Designing a nanobody against the helical face of a HicB-like antitoxin

The surface in question lies mostly along one helix of a HicB-like antitoxin domain from Candidatus Gottesmanbacteria, with a neighboring strand, nearby loops and the start of a further helix at its edges. Proteins of this family typically neutralize a partner toxin, HicA. The patch is mixed: leucines, a valine and a tyrosine give it greasy ground, while a glutamate, an arginine, a lysine and a histidine supply charge and polarity. The binder is a nanobody, a single antibody domain of 117 residues. Both chains are numbered sequentially from their first residue, so the nanobody's numbers do not follow an antibody scheme.

Target sequence: MDTKIPELLYKMIIEEDEDGYFVASVPELPGCHTQGKSLKQVRSRIKEAIHLYLTVHKDYLKDKIKTPGSLVNFFGIEDIKIRYAQT

Starting nanobody: EVQLVESGGGLVQPGGSLRLSCAASGGDSSLSLAGWFRQAPGKEREFVAAINSRFDITAYADSVKGRFTISADNSKNTAYLQMNSLKPEDTAVYYCAKLENLEIVDWGQGTLVTVSS

The two are predicted to dock like this:
Amino acid sequence: MDTKIPELLYKMIIEEDEDGYFVASVPELPGCHTQGKSLKQVRSRIKEAIHLYLTVHKDYLKDKIKTPGSLVNFFGIEDIKIRYAQT
Amino acid sequence: EVQLVESGGGLVQPGGSLRLSCAASGGDSSLSLAGWFRQAPGKEREFVAAINSRFDITAYADSVKGRFTISADNSKNTAYLQMNSLKPEDTAVYYCAKLENLEIVDWGQGTLVTVSS
């Protein structure tokens, strides 16, 4: 066995809210989120949140081990303009 | 070697409340990582709530979010589940679980909650 430890890769989305807190969420794990006062804190906390989530949702862990990379072939975040009528 | 004992189950009307307790004793009795699961008759055991009290992180199933609250008292090695606005579909045997990283390491014997009109 090689000495390399297997790793799982998740995407994280980080936003700063109106109160200056950083909020992180994991799109592949619906409902998995946390917040922190700094990027360093939220990055640490989201790892613990992912661990808790996978502990209680074993099916998601089993599925991720089968395909440890991305769940999608493409990931994008775009601004979409919607026109509306104003009187 | 660790033993988990649930209590607080019972019969309650819809809209009512119950508080479940899970006390750990023996071996490594820490419940800083703990969870609640439930199993209705004829169904598979399902996740309800979990806590990592070291980092103040909680997780809930969508069906109970906003109605149930998990908490822990590490000085008593006890985890709690406050259940509010109970519905008939919440009827199940509720199980406490001791968690470790990526593993459920111990289960309680369960406590029955019945919500009937």
């Amino acid at each position: 066995m090689d000495t390399k430890i297997p790793e799982l890769l998740y995407k994280m989305i980080i936003e700063e809210d109106e109160d200056g807190y950083f909020v992180a969420s994991v799109p592949e794990l619906p409902g998995c989120h946390t917040q922190g006062k700094s990027l360093k804190q939220v990055r640490s906390r989201i790892k613990e949140a992912i661990h808790l989530y996978l502990t209680v949702h074993k099916d998601y862990l089993k599925d991720k081990i089968k395909t440890p990379g991305s769940l999608v072939n493409f990931f994008g975040i775009e601004d979409i303009k919607i026109r509306y009528a104003q009187t | 070697e660790v033993q988990l004992v649930e209590s607080g189950g019972g019969l309650v009307q819809p809209g009512g409340s119950l508080r479940l307790s899970c006390a750990a004793s023996g071996g490594d009795s820490s419940l800083s990582l703990a969870g609640w699961f439930r199993q209705a008759p004829g169904k598979e055991r399902e996740f309800v709530a979990a806590i990592n009290s070291r980092f103040d992180i909680t997780a809930y199933a969508d069906s109970v979010k906003g109605r149930f609250t998990i908490s822990a008292d590490n000085s008593k090695n006890t985890a709690y589940l406050q259940m509010n606005s109970l519905k008939p579909e919440d009827t199940a045997v509720y199980y406490c679980a001791k968690l470790e990283n990526l593993e459920i390491v111990d289960w309680g014997q369960g406590t029955l909650v019945t919500v009937s009109s």

All of what follows is computation. No complex was measured in a laboratory; the structures were modelled, and each effect was called from how favorable the modelled interface looked.

In the starting model, the nanobody's framework residues F37 and F47 lay against target V56, with F47 also touching target H57. From CDR2, A50 met target L52, F55 met target E48, and I57 sat over target E48, A49 and L52. From CDR3, L99 touched target T55, while L102 reached target L54 and L61 and its backbone hydrogen-bonded to target T55 and K58. Each round below introduced one mutation into the baseline, meaning the best design so far.

Round 1 tested F55Y, in CDR2. The predicted effect was neutral, and the starting design remained the baseline. F55 had rested against target E48, and Y55 did the same. Tyrosine keeps phenylalanine's aromatic ring and adds a hydroxyl, and the likely reading is that the ring was what counted here, since the hydroxyl made no new contact in the model.

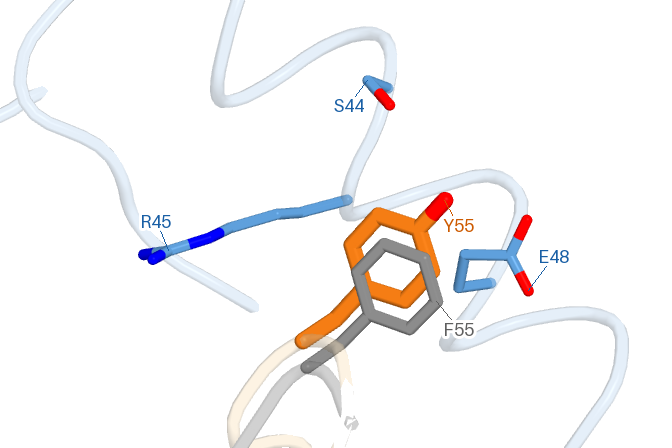
F55Y, with the old side chain in gray, the new one in orange and target residues S44, R45 and E48 in blue. These views use one predicted model apiece and draw its polar contacts as dashes; some don't hold up in repeat predictions, and the text doesn't count them.

Round 2 tested L102Y, in CDR3. This variant was expected to be a weaker binder, so the baseline did not change. L102 had filled a greasy spot beside target L54 and L61, with its backbone bonded to target T55 and K58. For Y102 the model gave no reliable placement, so no replacement contacts can be described. Tyrosine is larger and more polar than leucine, which may have suited that spot poorly.

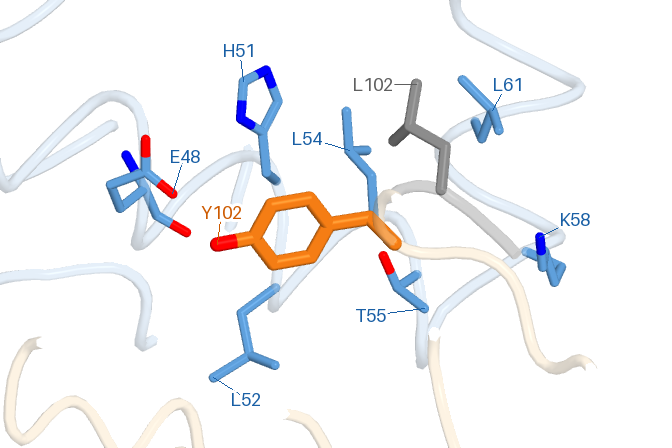
L102Y, laid onto the earlier design's pose, with target residues E48, H51, L52, L54, T55, K58 and L61.

Round 3 tested A50V, in CDR2. Predicted affinity was much lower, and the mutation was dropped. A50 is a small residue that had sat directly against target L52. Valine is also hydrophobic but bulkier, so crowding is a plausible cause. The variant's binding pose could not be modelled with confidence, however, and the clash itself was not seen.

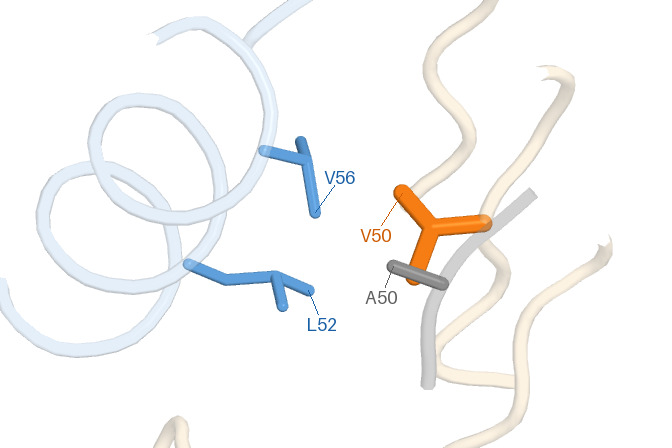
A50V, with target residues L52 and V56.

Round 4 returned to position 55 with F55L. The predicted effect was negative, and F55 was kept. The phenylalanine had lain against target E48; with leucine, the modelled pose was no longer dependable. Leucine is hydrophobic but has no aromatic ring. Together with the neutral result for tyrosine, this suggests that the position calls for an aromatic side chain and not merely a greasy one.

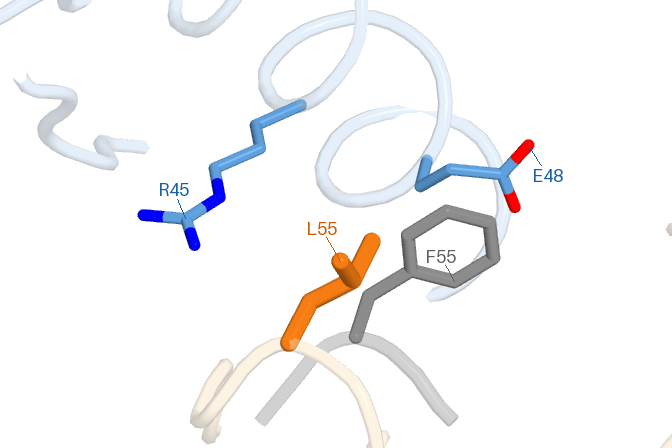
F55L, with target residues R45 and E48.

Round 5 tested N101Y, in CDR3. The variant was expected to be a stronger binder, and it became the new baseline. N101 had made only marginal contact with target H51 and T55. Y101 formed a hydrogen bond to target E48 and lay against both E48 and H51. Other parts of the nanobody gained as well: N52 now hydrogen-bonded to target E48, the backbone of F55 bonded to target R45, and L102 added a contact with target H51. A large aromatic residue with a polar hydroxyl probably suits this mixed patch better than a short amide.

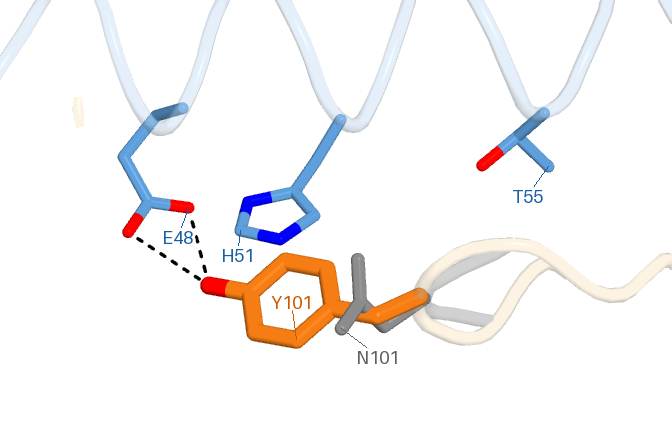
N101Y, with target residues E48, H51 and T55.

Round 6 tried F55Y again, now alongside Y101. Once more the predicted effect was neutral, and F55 stayed in the baseline. Before and after the change, residue 55 lay against target E48 and its backbone bonded to target R45. That backbone bond does not depend on which of the two side chains is present, and the aromatic ring was again retained, which fits the lack of any change.

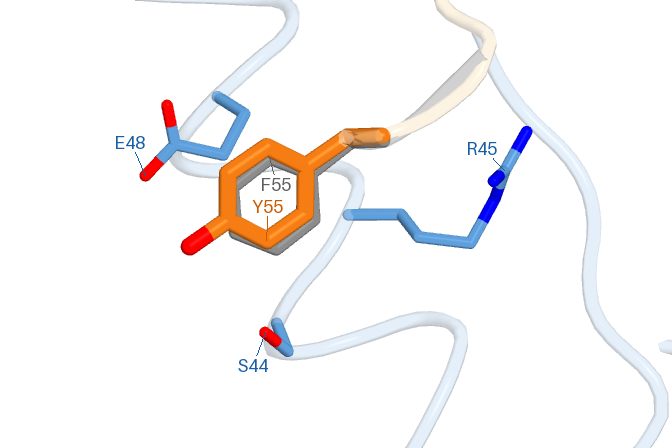
F55Y in the design carrying Y101, with target residues S44, R45 and E48.

Round 7 tested V105T, near the end of CDR3. Predicted affinity was essentially unchanged, and V105 was kept. Neither the valine nor the threonine held a steady contact with the target. The model did show a new bond from the backbone of the nanobody's E100 to target T55, but this came with no predicted gain. A residue standing clear of the partner has little direct means of altering the interface.

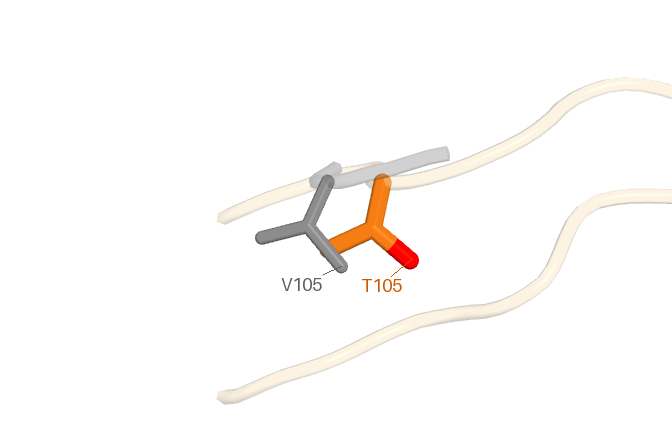
V105T, where no target residue is close enough to be drawn.

Round 8 tested N52E, in CDR2. This was expected to be a much weaker binder, and the baseline held. N52 had hydrogen-bonded to target E48. Glutamate at 52 would bring a second negative charge towards that acidic residue, and repulsion between like charges is the simplest explanation. The model offered no trustworthy pose for the variant in which to check it.

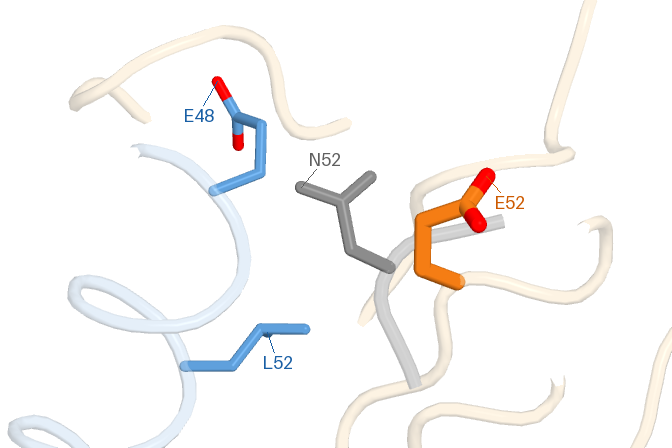
N52E, with target residues E48 and L52.

Round 9 tested L102T, in CDR3. The predicted effect was strongly negative, so L102 remained. In the baseline this leucine touched target H51, L54 and L61, while its backbone bonded to target T55 and K58. Threonine is smaller and more polar, and so probably covers the target's leucines less well. Its pose was too uncertain to show which contacts survived.

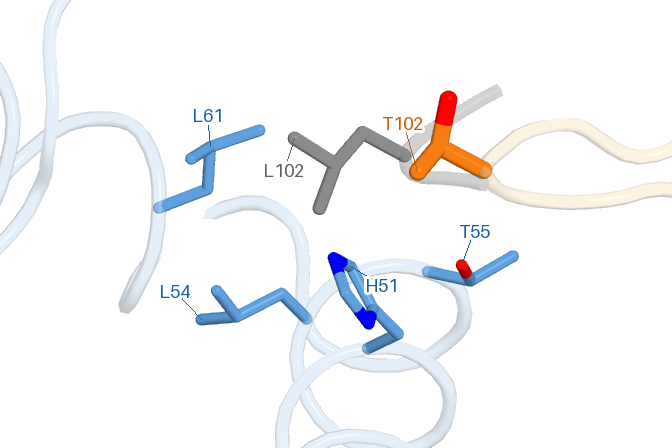
L102T, with target residues H51, L54, T55 and L61.

Round 10 tested E103R, a full reversal of charge in CDR3. Predicted affinity stayed about the same, and E103 was retained. Both the glutamate and the arginine only grazed target T55 and K58. With so little contact on either side of the change, the side chain's charge apparently carried little weight, even with a lysine nearby.

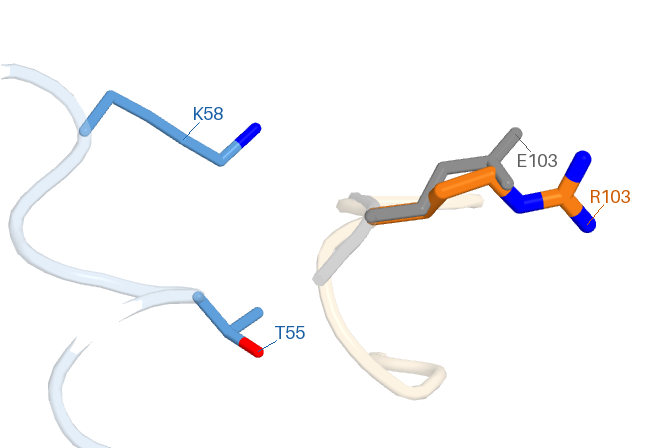
E103R, with target residues T55 and K58.

Round 11 tested I57S, in CDR2. The variant was expected to bind far more weakly, and the baseline was unchanged. I57 had been in contact with target R45, E48 and A49. Serine is small and polar, so it would give up most of the hydrophobic surface that isoleucine offered, which is the probable cause of the loss. No confident arrangement of the variant emerged from the modelling.

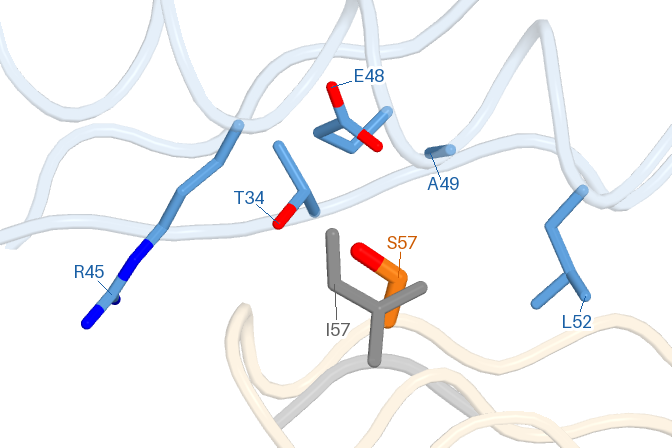
I57S, with target residues T34, R45, E48, A49 and L52.

Round 12 put a different residue at position 52, N52V. Predicted affinity fell sharply, and N52 was kept. The asparagine's hydrogen bond to target E48 is something a valine side chain cannot make. Glutamate failed here with a charge and valine failed without one, so the shared feature is the loss of the neutral, polar amide. The valine variant, too, lacked a reliable pose.

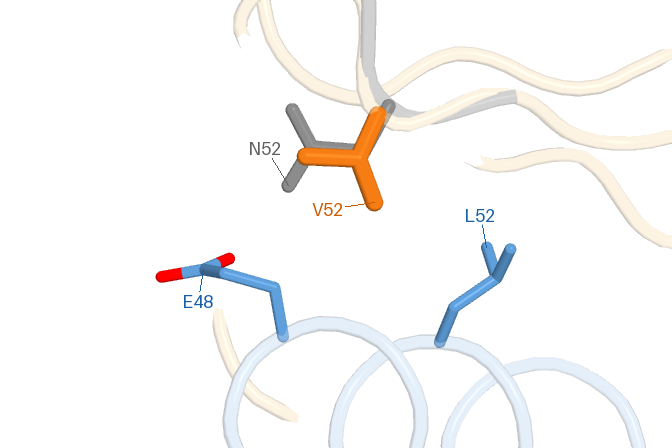
N52V, with target residues E48 and L52.

Round 13 tested E100G, in CDR3. The predicted effect was neutral, and E100 stayed. The glutamate had come only marginally close to target T55; in the variant, the backbone of G100 hydrogen-bonded to that same threonine. Removing the whole side chain cost nothing noticeable, which suggests that it had been contributing little.

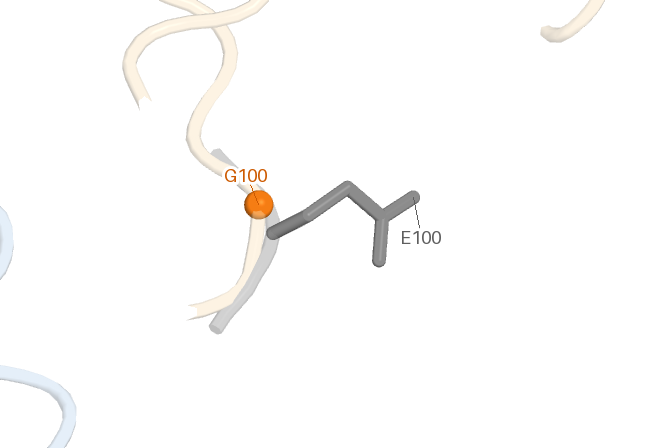
E100G, where no target residue is close enough to be drawn.

Round 14 tested L102E, in CDR3. It was expected to be a much weaker binder, and the baseline kept its leucine. L102 was still touching target H51, L54 and L61, with backbone bonds to target T55 and K58. Glutamate would place a negative charge beside leucines, a poor match for a greasy surface, although target K58 is also close by. The model did not settle on a credible pose for E102.

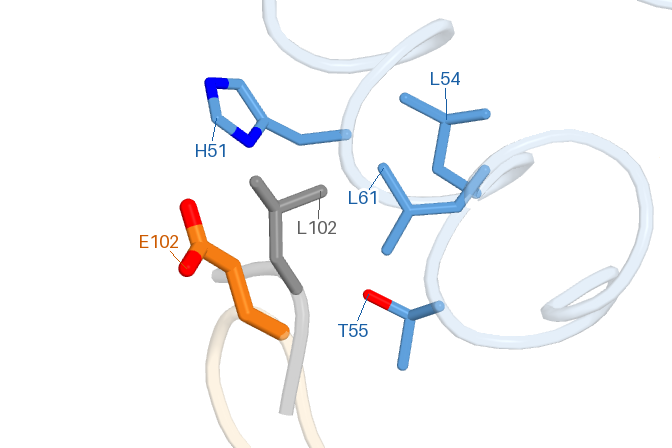
L102E, with target residues H51, L54, T55 and L61.

Round 15 tested E100D, a shortening of the side chain with its charge kept. Predicted affinity was again about level, and E100 remained. As with glycine, the backbone of residue 100 bonded to target T55 in the variant. Glutamate, aspartate and glycine thus all performed alike, in keeping with a side chain that matters little here.

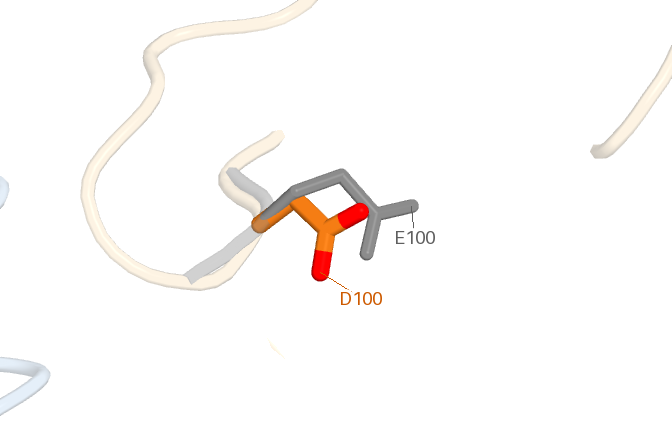
E100D, where no target residue is close enough to be drawn.

Round 16 tested A59L, at the far end of CDR2. The predicted effect was positive, and the mutation joined N101Y in the baseline. A59 had scarcely reached target L52, whereas L59 lay against both L52 and Y53. A longer hydrophobic side chain probably covered greasy surface that alanine had left exposed.

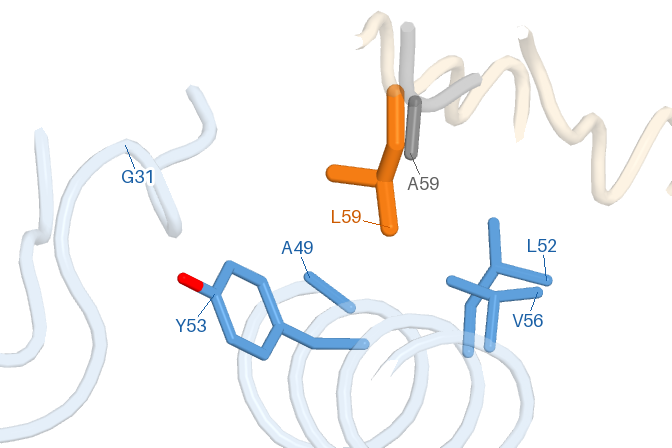
A59L, with target residues G31, A49, L52, Y53 and V56.

Round 17 repeated L102E in the design that now carried L59. This time the predicted effect was neutral, and L102 was kept. The leucine had touched target H51 and L54, with backbone bonds to T55 and K58. E102 lost the side-chain contacts and kept only the backbone bond to K58; the nanobody's L99 also let go of target T55, while its Y101 gained a hydrogen bond to target H51. The only difference from the earlier test was A59L, so that mutation evidently changed the predicted tolerance at 102. How it did so is not clear from the contacts.

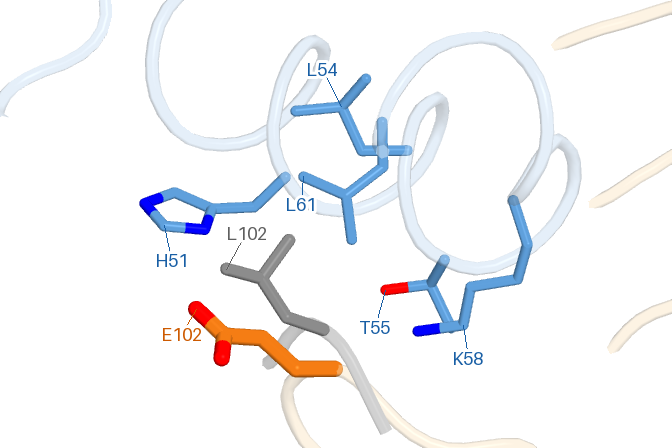
L102E in the design carrying L59, with target residues H51, L54, T55, K58 and L61.

Round 18 tested I57V, in CDR2. The variant was expected to be a stronger binder, and V57 entered the baseline beside Y101 and L59. Isoleucine and valine touched the same three target residues, R45, E48 and A49. Valine is slightly smaller and still hydrophobic, so it preserves the chemistry that serine lacked, but the listed contacts do not explain why it came out ahead.

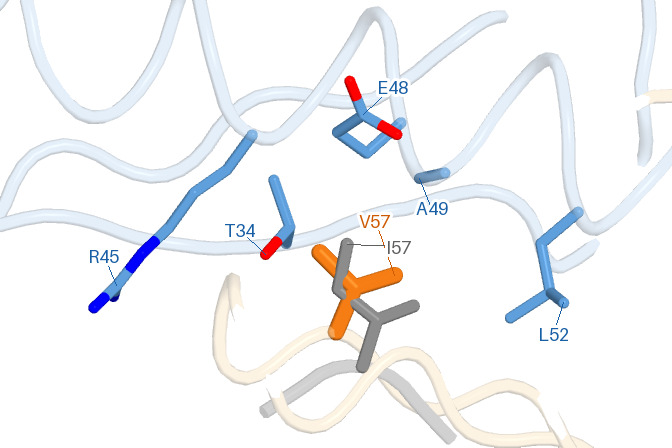
I57V, with target residues T34, R45, E48, A49 and L52.

Round 19 brought back L102Y, now in the presence of Y101, L59 and V57. The predicted effect was neutral, and the baseline kept L102. The leucine had touched target L54; Y102 reached H51, L54 and L61, and the backbone bonds to target T55 and K58 persisted. Against that, the nanobody's Y101 lost its packing against target E48. A gain in one place and a loss in another may have roughly cancelled.

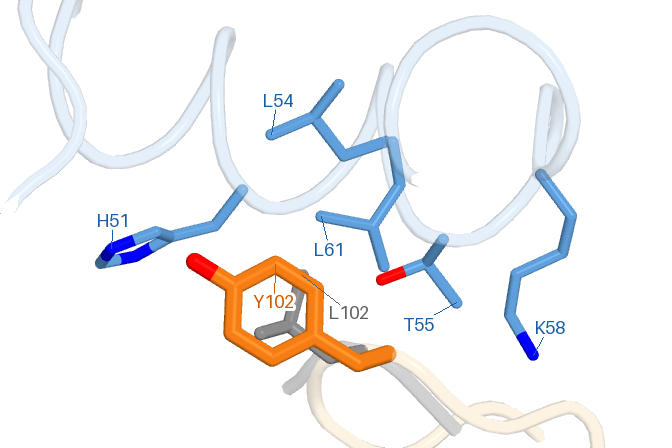
L102Y in the design carrying Y101, L59 and V57, with target residues H51, L54, T55, K58 and L61.

The best design overall was therefore the starting nanobody with N101Y + A59L + I57V. It was predicted to be a far stronger binder than the start, though confidence in its modelled interface was only moderate.

Final nanobody: EVQLVESGGGLVQPGGSLRLSCAASGGDSSLSLAGWFRQAPGKEREFVAAINSRFDVTLYADSVKGRFTISADNSKNTAYLQMNSLKPEDTAVYYCAKLEYLEIVDWGQGTLVTVSS

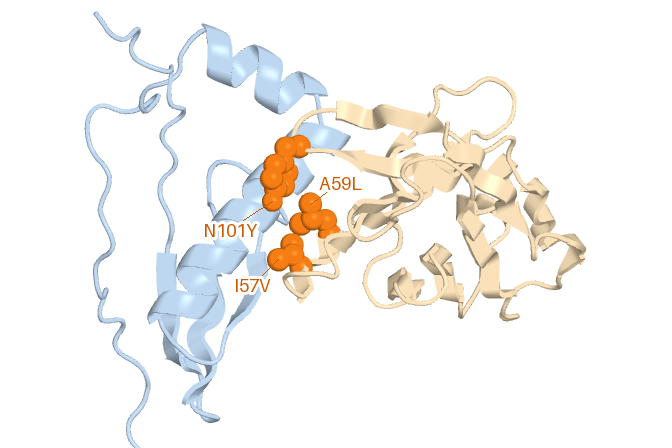
The whole final complex, with the target in pale blue, the nanobody in pale orange and the side chains that differ from the start as orange spheres.

What this target appears to want is a binder that covers its greasy helical surface while answering the polar residues beside it. The predictions favor an aromatic residue at 55, where phenylalanine and tyrosine were equivalent and leucine was worse, and a tyrosine at 101, close to target E48 and H51. At 52 they favor asparagine, which can hydrogen-bond to E48; both an acidic and a purely hydrophobic replacement were heavily penalized. Position 57 needs a compact hydrophobic residue, valine ahead of isoleucine, and not serine. Position 59 rewards leucine over alanine, against target L52 and Y53. Position 50 is best left as alanine, though valine was the only alternative tried.

Position 102 calls for more caution. Leucine was never beaten there, but the penalty for replacing it depended on the rest of the design. Glutamate went from very harmful to neutral once A59L was present. Tyrosine went from harmful to neutral after all three accepted mutations, so no single one can be credited with that shift. Threonine was tested only before A59L, and did badly. Verdicts reached in one background may thus need retesting in another.

The side chains at 100, 103 and 105 made little or no contact, and the changes tried there had no clear predicted effect, so the predictions give little reason to look for gains at those positions. The things to avoid are added negative charge facing E48, small polar residues where the binder covers hydrophobic ground, and extra bulk at position 50.